# Side-chain changes in a nanobody against a RelE/ParE family toxin

The target is a type II toxin-antitoxin system RelE/ParE family toxin from a Poribacteria bacterium.

Target sequence: MAQARVVFYRERSGQVPIQKWLEDLPKQHRRKCQLAIENLQKVGHRLKHPHVHRLTDGIYELRTRFGTNQYRILYFWYGSTIAVLTHGIAKKSSAVPQNEVQRARRRKRDFEQNPSLHTQEIG

Starting nanobody, numbered sequentially along the chain: QVQLQESGGGVVGPGGSLRLACAFSGRGFSKYNVAWFRQTPGEERDFVAAIRPVNNITSYGDFVEGRFTITRDNAKNTVNLQMNFLKPEDTADYYCAAIDPGGLYSGRDYWGQGTQVTVSS

Folding the sequences together gives this model.
Amino acid sequence: MAQARVVFYRERSGQVPIQKWLEDLPKQHRRKCQLAIENLQKVGHRLKHPHVHRLTDGIYELRTRFGTNQYRILYFWYGSTIAVLTHGIAKKSSAVPQNEVQRARRRKRDFEQNPSLHTQEIG
Amino acid sequence: QVQLQESGGGVVGPGGSLRLACAFSGRGFSKYNVAWFRQTPGEERDFVAAIRPVNNITSYGDFVEGRFTITRDNAKNTVNLQMNFLKPEDTADYYCAAIDPGGLYSGRDYWGQGTQVTVSS
């Protein structure tokens, strides 16, 4: 069974948007999001609907929820085995906003130009 | 408890120089990414410079254009920002931040209170 290596996108400043986002969530909600990330790590690119959805330009959303709060974690693949998580959003039943998709696309470009600068290992 | 204190701000003429210092207190200084940001009223913070713990890799915001240099002194638990050839548009509040090096549950950034830099004719 091929696992994926999950990393977080890191900005040039060293800030890690998804870590800040997770830290701002209530504890139970954060754990749901962390479990979804662990599942992506275990299953890799074989993780399918309804847990993930392909957006555009190689951007994917990892889906989870807690109660009425629906969470999306945007990510992309680097090579065949590394999943790079760009950031998380909370949304209500509508599609992921286009400005969030564009943010993920910009982070993907930044990462591809300098992966070592933009990688945050998670464990 | 991690705490950061900026110093070295002040008023300088165009083309002048200032040296900012970020004093870190608490455990684990040598493992933190340290970054400088700046902010003018009504605007979002701009990334200025960062220095990583591993190999002291540095990065700079595009507007820096080679004028600033960030350095780390692990013996003194300080990070310095040497600012040369200052322009009026460099006028801002300057903040240092210690960025958590990451891990399974850690993600908290620590911020200083800021030091004002004013470049006036």
């Amino acid at each position: 069974m091929a696992q994926a290596r999950v990393v977080f996108y890191r900005e040039r400043s060293g800030q890690v948007p998804i870590q800040k986002w997770l830290e701002d969530l209530p504890k139970q909600h954060r754990r749901k999001c962390q479990l979804a990330i662990e599942n992506l790590q275990k299953v890799g690119h074989r993780l399918k609907h309804p847990h993930v959805h392909r957006l555009t330009d190689g951007i994917y959303e990892l889906r989870t929820r807690f109660g009425t709060n629906q969470y999306r974690i945007l990510y992309f693949w680097y090579g065949s085995t590394i999943a790079v998580l760009t950031h998380g959003i909370a949304k209500k039943s509508s599609a992921v906003p286009q400005n969030e998709v564009q943010r993920a696309r910009r982070r993907k470009r930044d990462f591809e130009q300098n992966p070592s600068l933009h990688t945050q290992e998670i464990g | 408890q991690v705490q950061l204190q900026e110093s070295g701000g002040g008023v300088v003429g165009p083309g002048g120089s200032l040296r900012l210092a970020c004093a870190f207190s608490g455990r684990g200084f040598s493992k933190y990414n340290v970054a400088w940001f700046r902010q003018t009223p009504g605007e979002e913070r701009d990334f200025v410079a960062a220095i990583r713990p591993v190999n002291n890799i540095t990065s700079y915001g595009d507007f820096v254009e080679g004028r600033f240099t960030i350095t780390r002194d692990n013996a003194k638990n300080t990070v310095n920002l040497q600012m040369n050839f200052l322009k009026p548009e460099d006028t801002a509040d300057y903040y240092c931040a210690a960025i958590d090096p990451g891990g399974l549950y850690s993600g908290r950034d620590y911020w200083g209170q800021g030091t004002q830099v004013t470049v006036s004719s």

All structures and binding effects here are computed, not measured.

## 1. D109L

The predicted affinity for D109L is severely compromised. In the binder's CDR3 loop, Asp109 hydrogen-bonds to the target's Gln15. A leucine side chain cannot make that bond, which may explain the loss, although this mutant cannot be placed reliably on the target. The starting nanobody remains the working design.

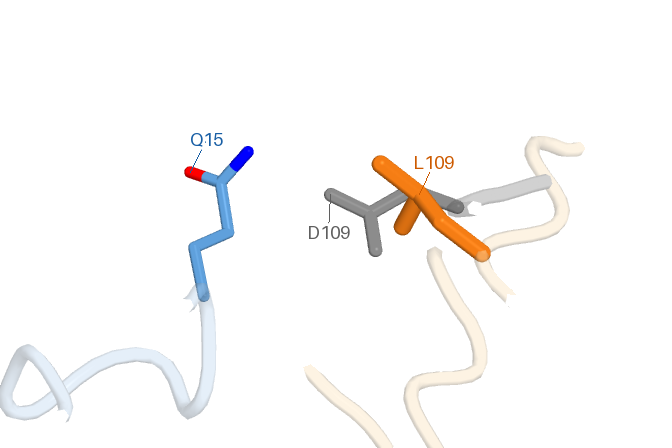
D109L beside target Gln15, with the old side chain in gray, the new one in orange and target residues in blue. These views use one predicted model apiece and draw its polar contacts as dashes; a bond that most other predictions lack is treated as absent in the text.

## 2. G102L

With G102L, modelled binding worsens sharply, and the change is dropped. Gly102 in CDR3 only grazes the target's Gln19 and Gln120, and the leucine mutant has no dependable bound structure. Glycine takes little room and allows unusual backbone angles, either of which the loop may need here.

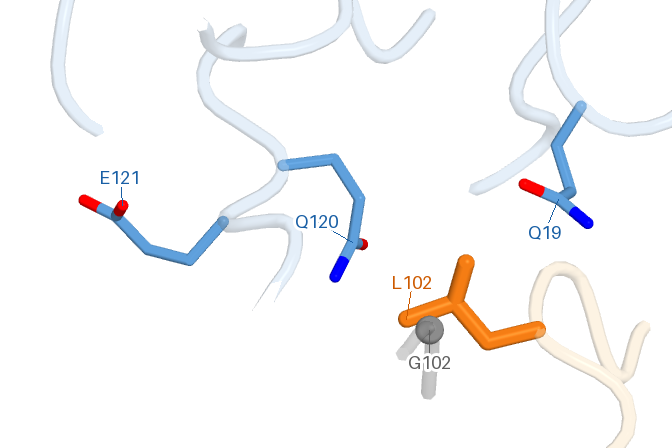
G102L with target Gln19, Gln120 and Glu121.

## 3. Y105Q

For Y105Q, the model expects binding to fall, so tyrosine stays. Tyr105 in CDR3 makes only faint contact with the target's Glu23 and Gln34, and the glutamine mutant's position is uncertain. The aromatic ring may help shape the loop, but the contacts alone do not explain the loss.

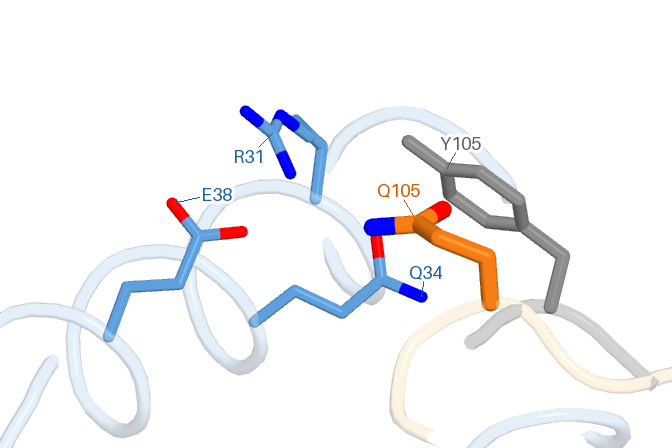
Y105Q with target Arg31, Gln34 and Glu38.

## 4. D109N

The D109N variant shows essentially unchanged predicted binding and is not adopted. The binder's hydrogen bond to target Gln15 fades to a marginal contact. Since asparagine is tolerated and leucine is not, polarity seems to matter more here than the charge or that particular bond.

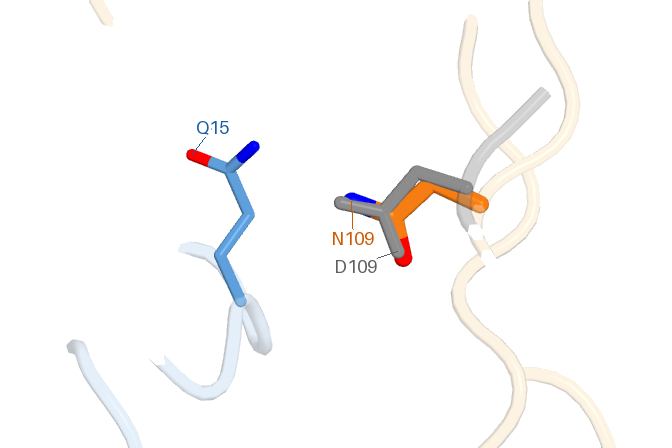
D109N with target Gln15.

## 5. G107Y

Modelling G107Y suggests better binding to the target. Gly107 in CDR3 merely brushes the target's Gln19 and Glu23, whereas tyrosine rests against Gln19 and Lys20 on that same helix. A flat ring can cover the carbon-rich stems of such polar side chains, which probably accounts for the gain. This mutant becomes the working design.

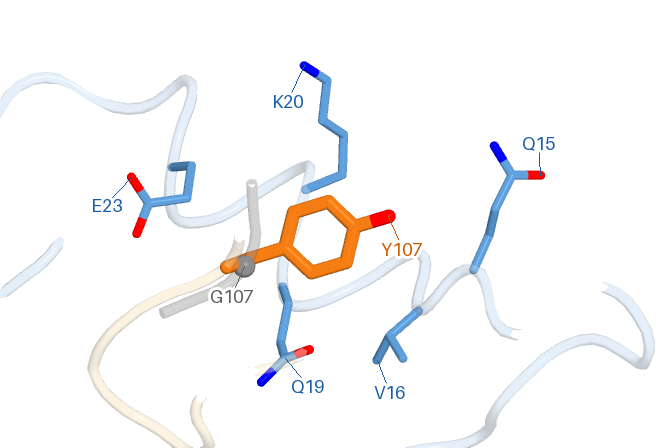
G107Y with target Gln15, Val16, Gln19, Lys20 and Glu23.

## 6. L104W

L104W is predicted to yield a binder about equivalent to the working design. Leu104 in CDR3 nestles against the target's Gln34, Ile37, Glu38 and Ile122, and its backbone hydrogen-bonds to Gln34. Tryptophan touches the same residues but loses that bond, while the binder's Tyr105 loses one to target Glu38. The extra bulk brings no net benefit, and leucine stays.

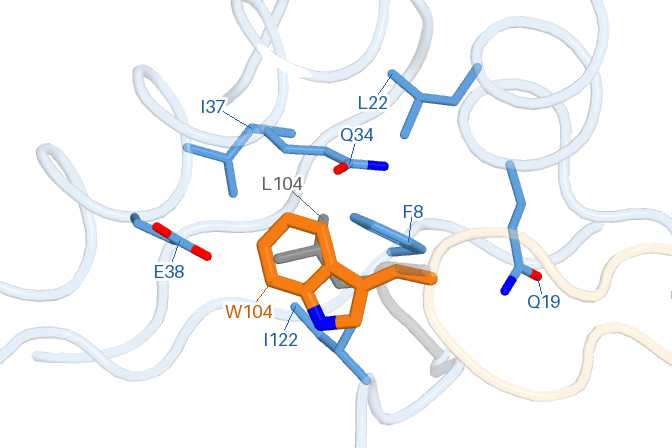
L104W with target Phe8, Gln19, Leu22, Gln34, Ile37, Glu38 and Ile122.

## 7. Y107T

Predicted affinity for Y107T is heavily compromised. Threonine touches and hydrogen-bonds to target Glu23 but gives up the ring's contact with Gln19 and Lys20. The binder's Pro101 also trades packing against target Gln120 for a backbone hydrogen bond. The new bonds seem a poor substitute for the lost surface, so tyrosine is kept.

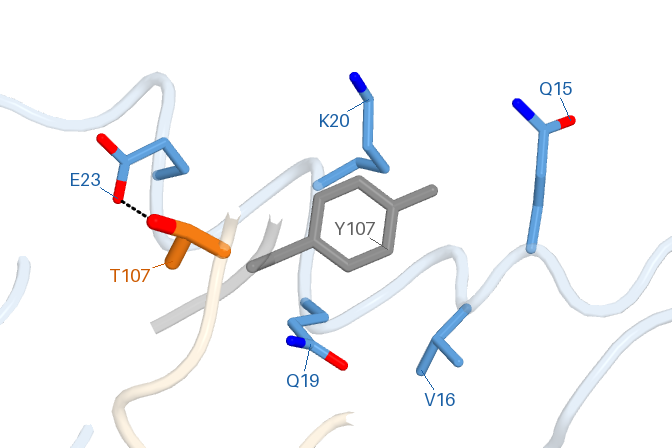
Y107T with target Gln15, Val16, Gln19, Lys20 and Glu23.

## 8. L104I

In the case of L104I, computed binding holds. Of leucine's target partners, isoleucine keeps only Ile122, and its backbone bonds to Gln19 instead of Gln34. The binder's Tyr105 loses its bond to target Glu38 but meets Leu22, and Tyr107 reaches target Gln15. The loop appears to compensate by rearranging, and the working design keeps leucine.

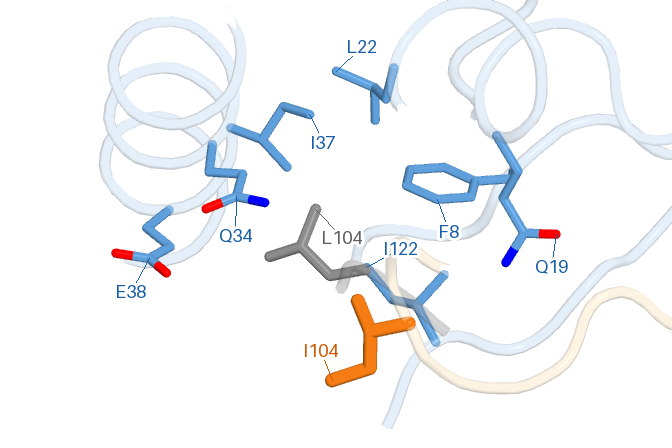
L104I with target Phe8, Gln19, Leu22, Gln34, Ile37, Glu38 and Ile122.

## 9. N33S

For N33S, binding is expected to stay about level. Asn33 in CDR1 hydrogen-bonds to the backbone of target Ser13, while the shorter serine makes no lasting contact. That bond therefore looks dispensable, though the change offers no advantage and is set aside.

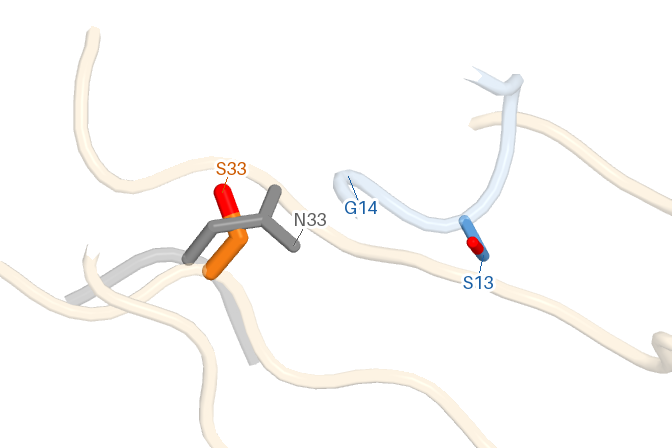
N33S with target Ser13 and Gly14.

## 10. S106T

The S106T variant shows little difference in modelled binding and is not carried forward. Ser106 in CDR3 skims the target's Gln19 and Glu23, and threonine skims only Glu23. Elsewhere, the binder's Arg52 gains a hydrogen bond to the backbone of target Ser116, while Leu104 loses its packing against target Gln34, Ile37 and Glu38. These shifts may offset each other.

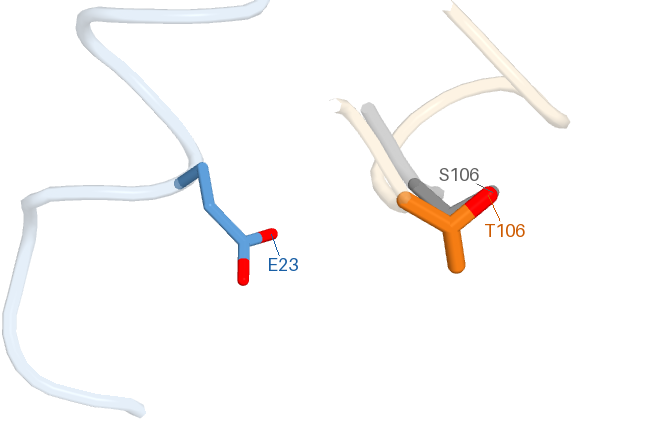
S106T with target Glu23.

## 11. Y107K

Calculations on Y107K suggest much poorer binding, so tyrosine remains. Lysine loses the contact with the target's Gln19 and Lys20 and makes just a backbone hydrogen bond to Glu23. The binder's Pro101 again exchanges packing for a bond to target Gln120. A long, flexible chain apparently cannot replace a broad ring, and no salt bridge forms despite the nearby glutamate.

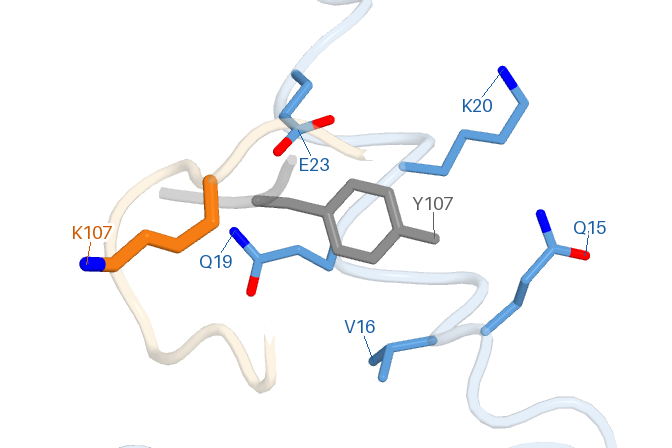
Y107K with target Gln15, Val16, Gln19, Lys20 and Glu23.

## 12. Y107E

Applied to the working design, Y107E yields a far looser binder in the prediction and is discarded. Glutamate might in principle pair with target Lys20, but no trustworthy complex emerges. Removing the ring from Gln19 and Lys20 is a likely cause, and repulsion from target Glu23 could add to it.

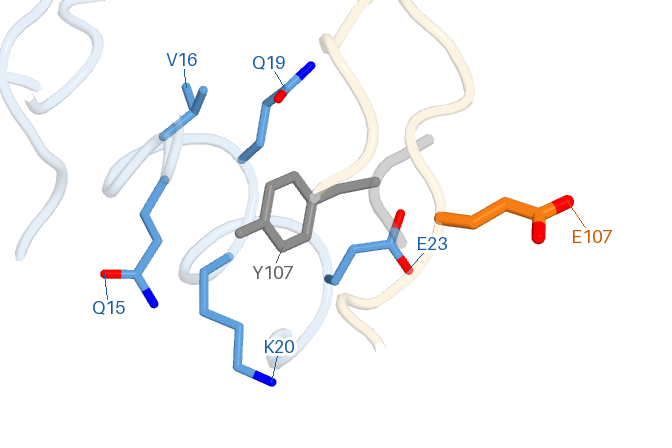
Y107E laid onto the earlier design's pose, with target Gln15, Val16, Gln19, Lys20 and Glu23.

## 13. A50T

The computed affinity for A50T is reduced. Ala50 in CDR2 sits against target Ser13. Threonine keeps that contact and adds a hydrogen bond to the Ser13 backbone, but the binder's Ser59 loses its bond to the backbone of target Arg12. The branched side chain may nudge this target loop out of its best fit, and alanine is retained.

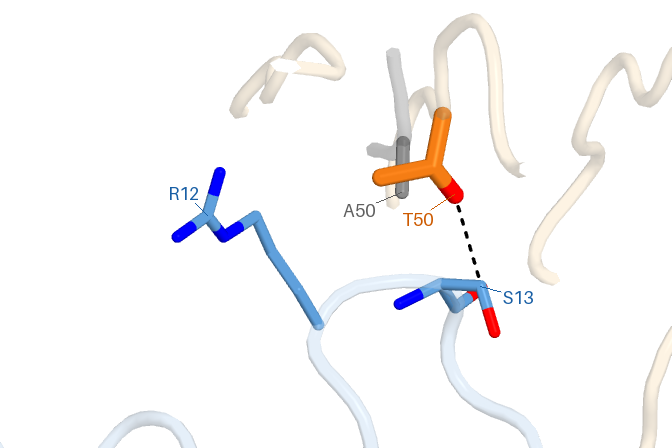
A50T with target Arg12 and Ser13.

## 14. Y107D

With Y107D, predicted binding worsens greatly, and the working design stands. As with glutamate, the model finds no reliable placement. Aspartate is short and charged, so it probably offers little of the surface that tyrosine lays against the target's Gln19 and Lys20.

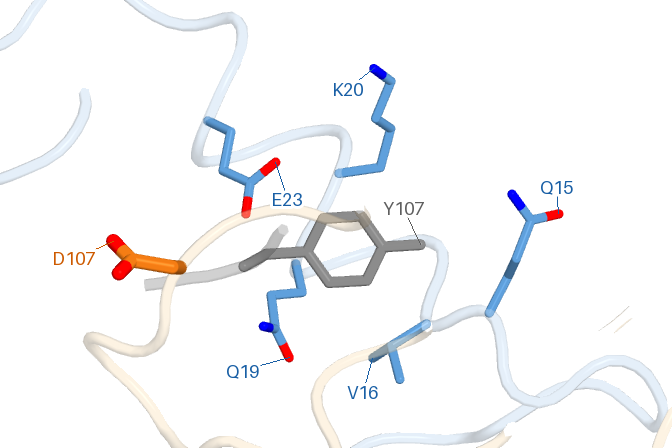
Y107D with target Gln15, Val16, Gln19, Lys20 and Glu23.

## 15. Y107N

For Y107N, the model expects binding to fall steeply, so the change is rejected. Asparagine still meets target Gln19 but not Lys20. The binder's Asn33 loses its bond to target Ser13, and Pro101 again swaps packing for a bond to target Gln120. As this side chain is neutral, charge alone is unlikely to explain the losses at position 107.

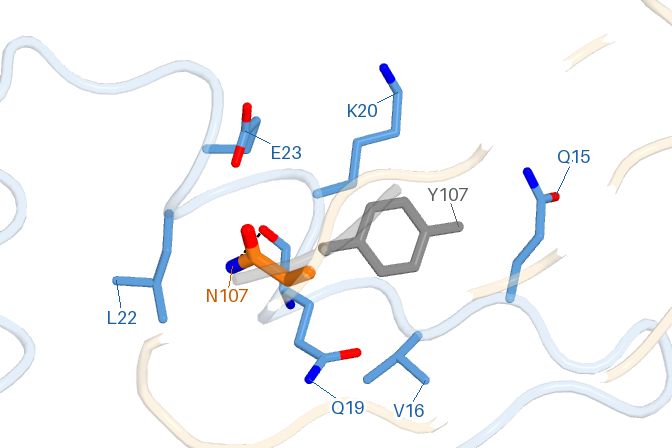
Y107N with target Gln15, Val16, Gln19, Lys20, Leu22 and Glu23.

## 16. Y105R

The Y105R variant shows poorer predicted binding. In the working design, Tyr105 leans on target Gln34 and hydrogen-bonds to Glu38, whereas arginine only grazes Glu23. The binder's Leu104 gains contact with target Phe8 but loses Ile37 and its bond to Gln34, and Arg52 loses its bond to target Leu117. Together with Y105Q, this suggests that the ring helps seat the loop, and tyrosine stays.

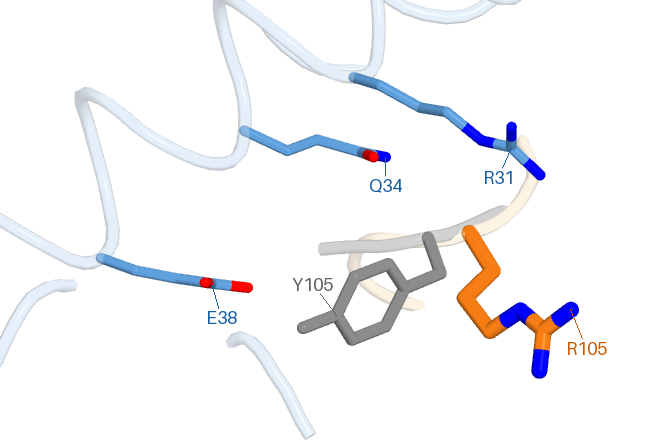
Y105R with target Arg31, Gln34 and Glu38.

## 17. Y107S

Modelling Y107S suggests poorer binding, and it is not kept. Serine touches target Gln19 and hydrogen-bonds to Glu23 through both backbone and side chain, but it misses Lys20. Again, polar bonds do not seem to make up for the ring. The contacts do not clearly explain why serine costs less than the other replacements.

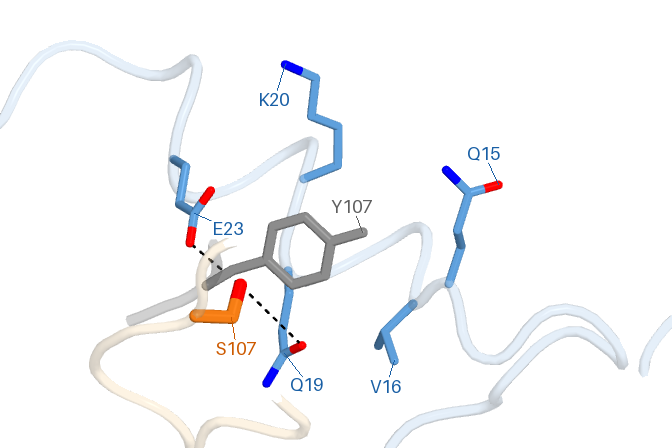
Y107S with target Gln15, Val16, Gln19, Lys20 and Glu23.

## 18. D109E

D109E is predicted to yield a tighter binder. In the working design, Asp109 no longer has a stable target contact. Glutamate, longer by one carbon, lies against the target's Gln15 and Lys20, hydrogen-bonding to the first and forming a salt bridge with the second. The binder's Tyr107 also gains a hydrogen bond to the backbone of target Val16. The added reach is the likely reason for the gain, and this mutant becomes the working design.

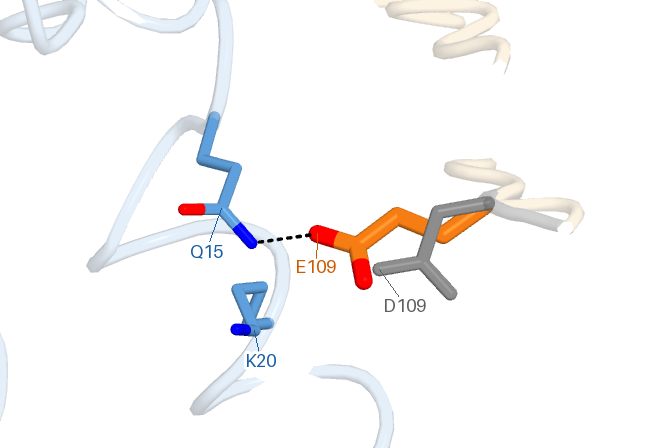
D109E with target Gln15 and Lys20.

## The resulting design

The best design carries G107Y and D109E. It is predicted to bind far better than the starting nanobody, with moderate confidence in the modelled interface.

Final sequence: QVQLQESGGGVVGPGGSLRLACAFSGRGFSKYNVAWFRQTPGEERDFVAAIRPVNNITSYGDFVEGRFTITRDNAKNTVNLQMNFLKPEDTADYYCAAIDPGGLYSYREYWGQGTQVTVSS

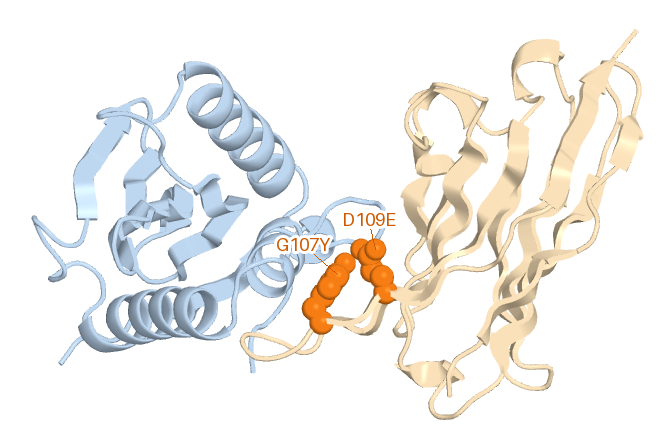
The whole final complex, with the target in pale blue, the binder in pale orange and the side chains that differ from the start as orange spheres.

## What this target wants from a binder

The predictions favor a binder that cradles the target loop from Arg12 to Gln15. The binder's Ala35, Phe37, Phe47, Ala50 and Ile99 supply nonpolar contact, Ser59 and Tyr60 hydrogen-bond to target Arg12, and Asp62 forms a salt bridge with it. Of these, only position 50 is varied, and small alanine is preferred to threonine.

The modelled gains come where CDR3 meets the target's Gln15, Val16, Gln19 and Lys20. Binder position 107 favors tyrosine, probably for its broad ring, and position 109 favors an acid long enough to reach target Lys20. Tyrosine is also preferred at 105, by the target's Gln34 and Glu38, while 104 accepts leucine, isoleucine or tryptophan. Conservative changes at 33 and 106 make little difference.

The predictions argue against small polar or charged residues at 107, glutamine or arginine at 105, and leucine at 102 or 109. They also caution against giving up broad side-chain contact for a new hydrogen bond.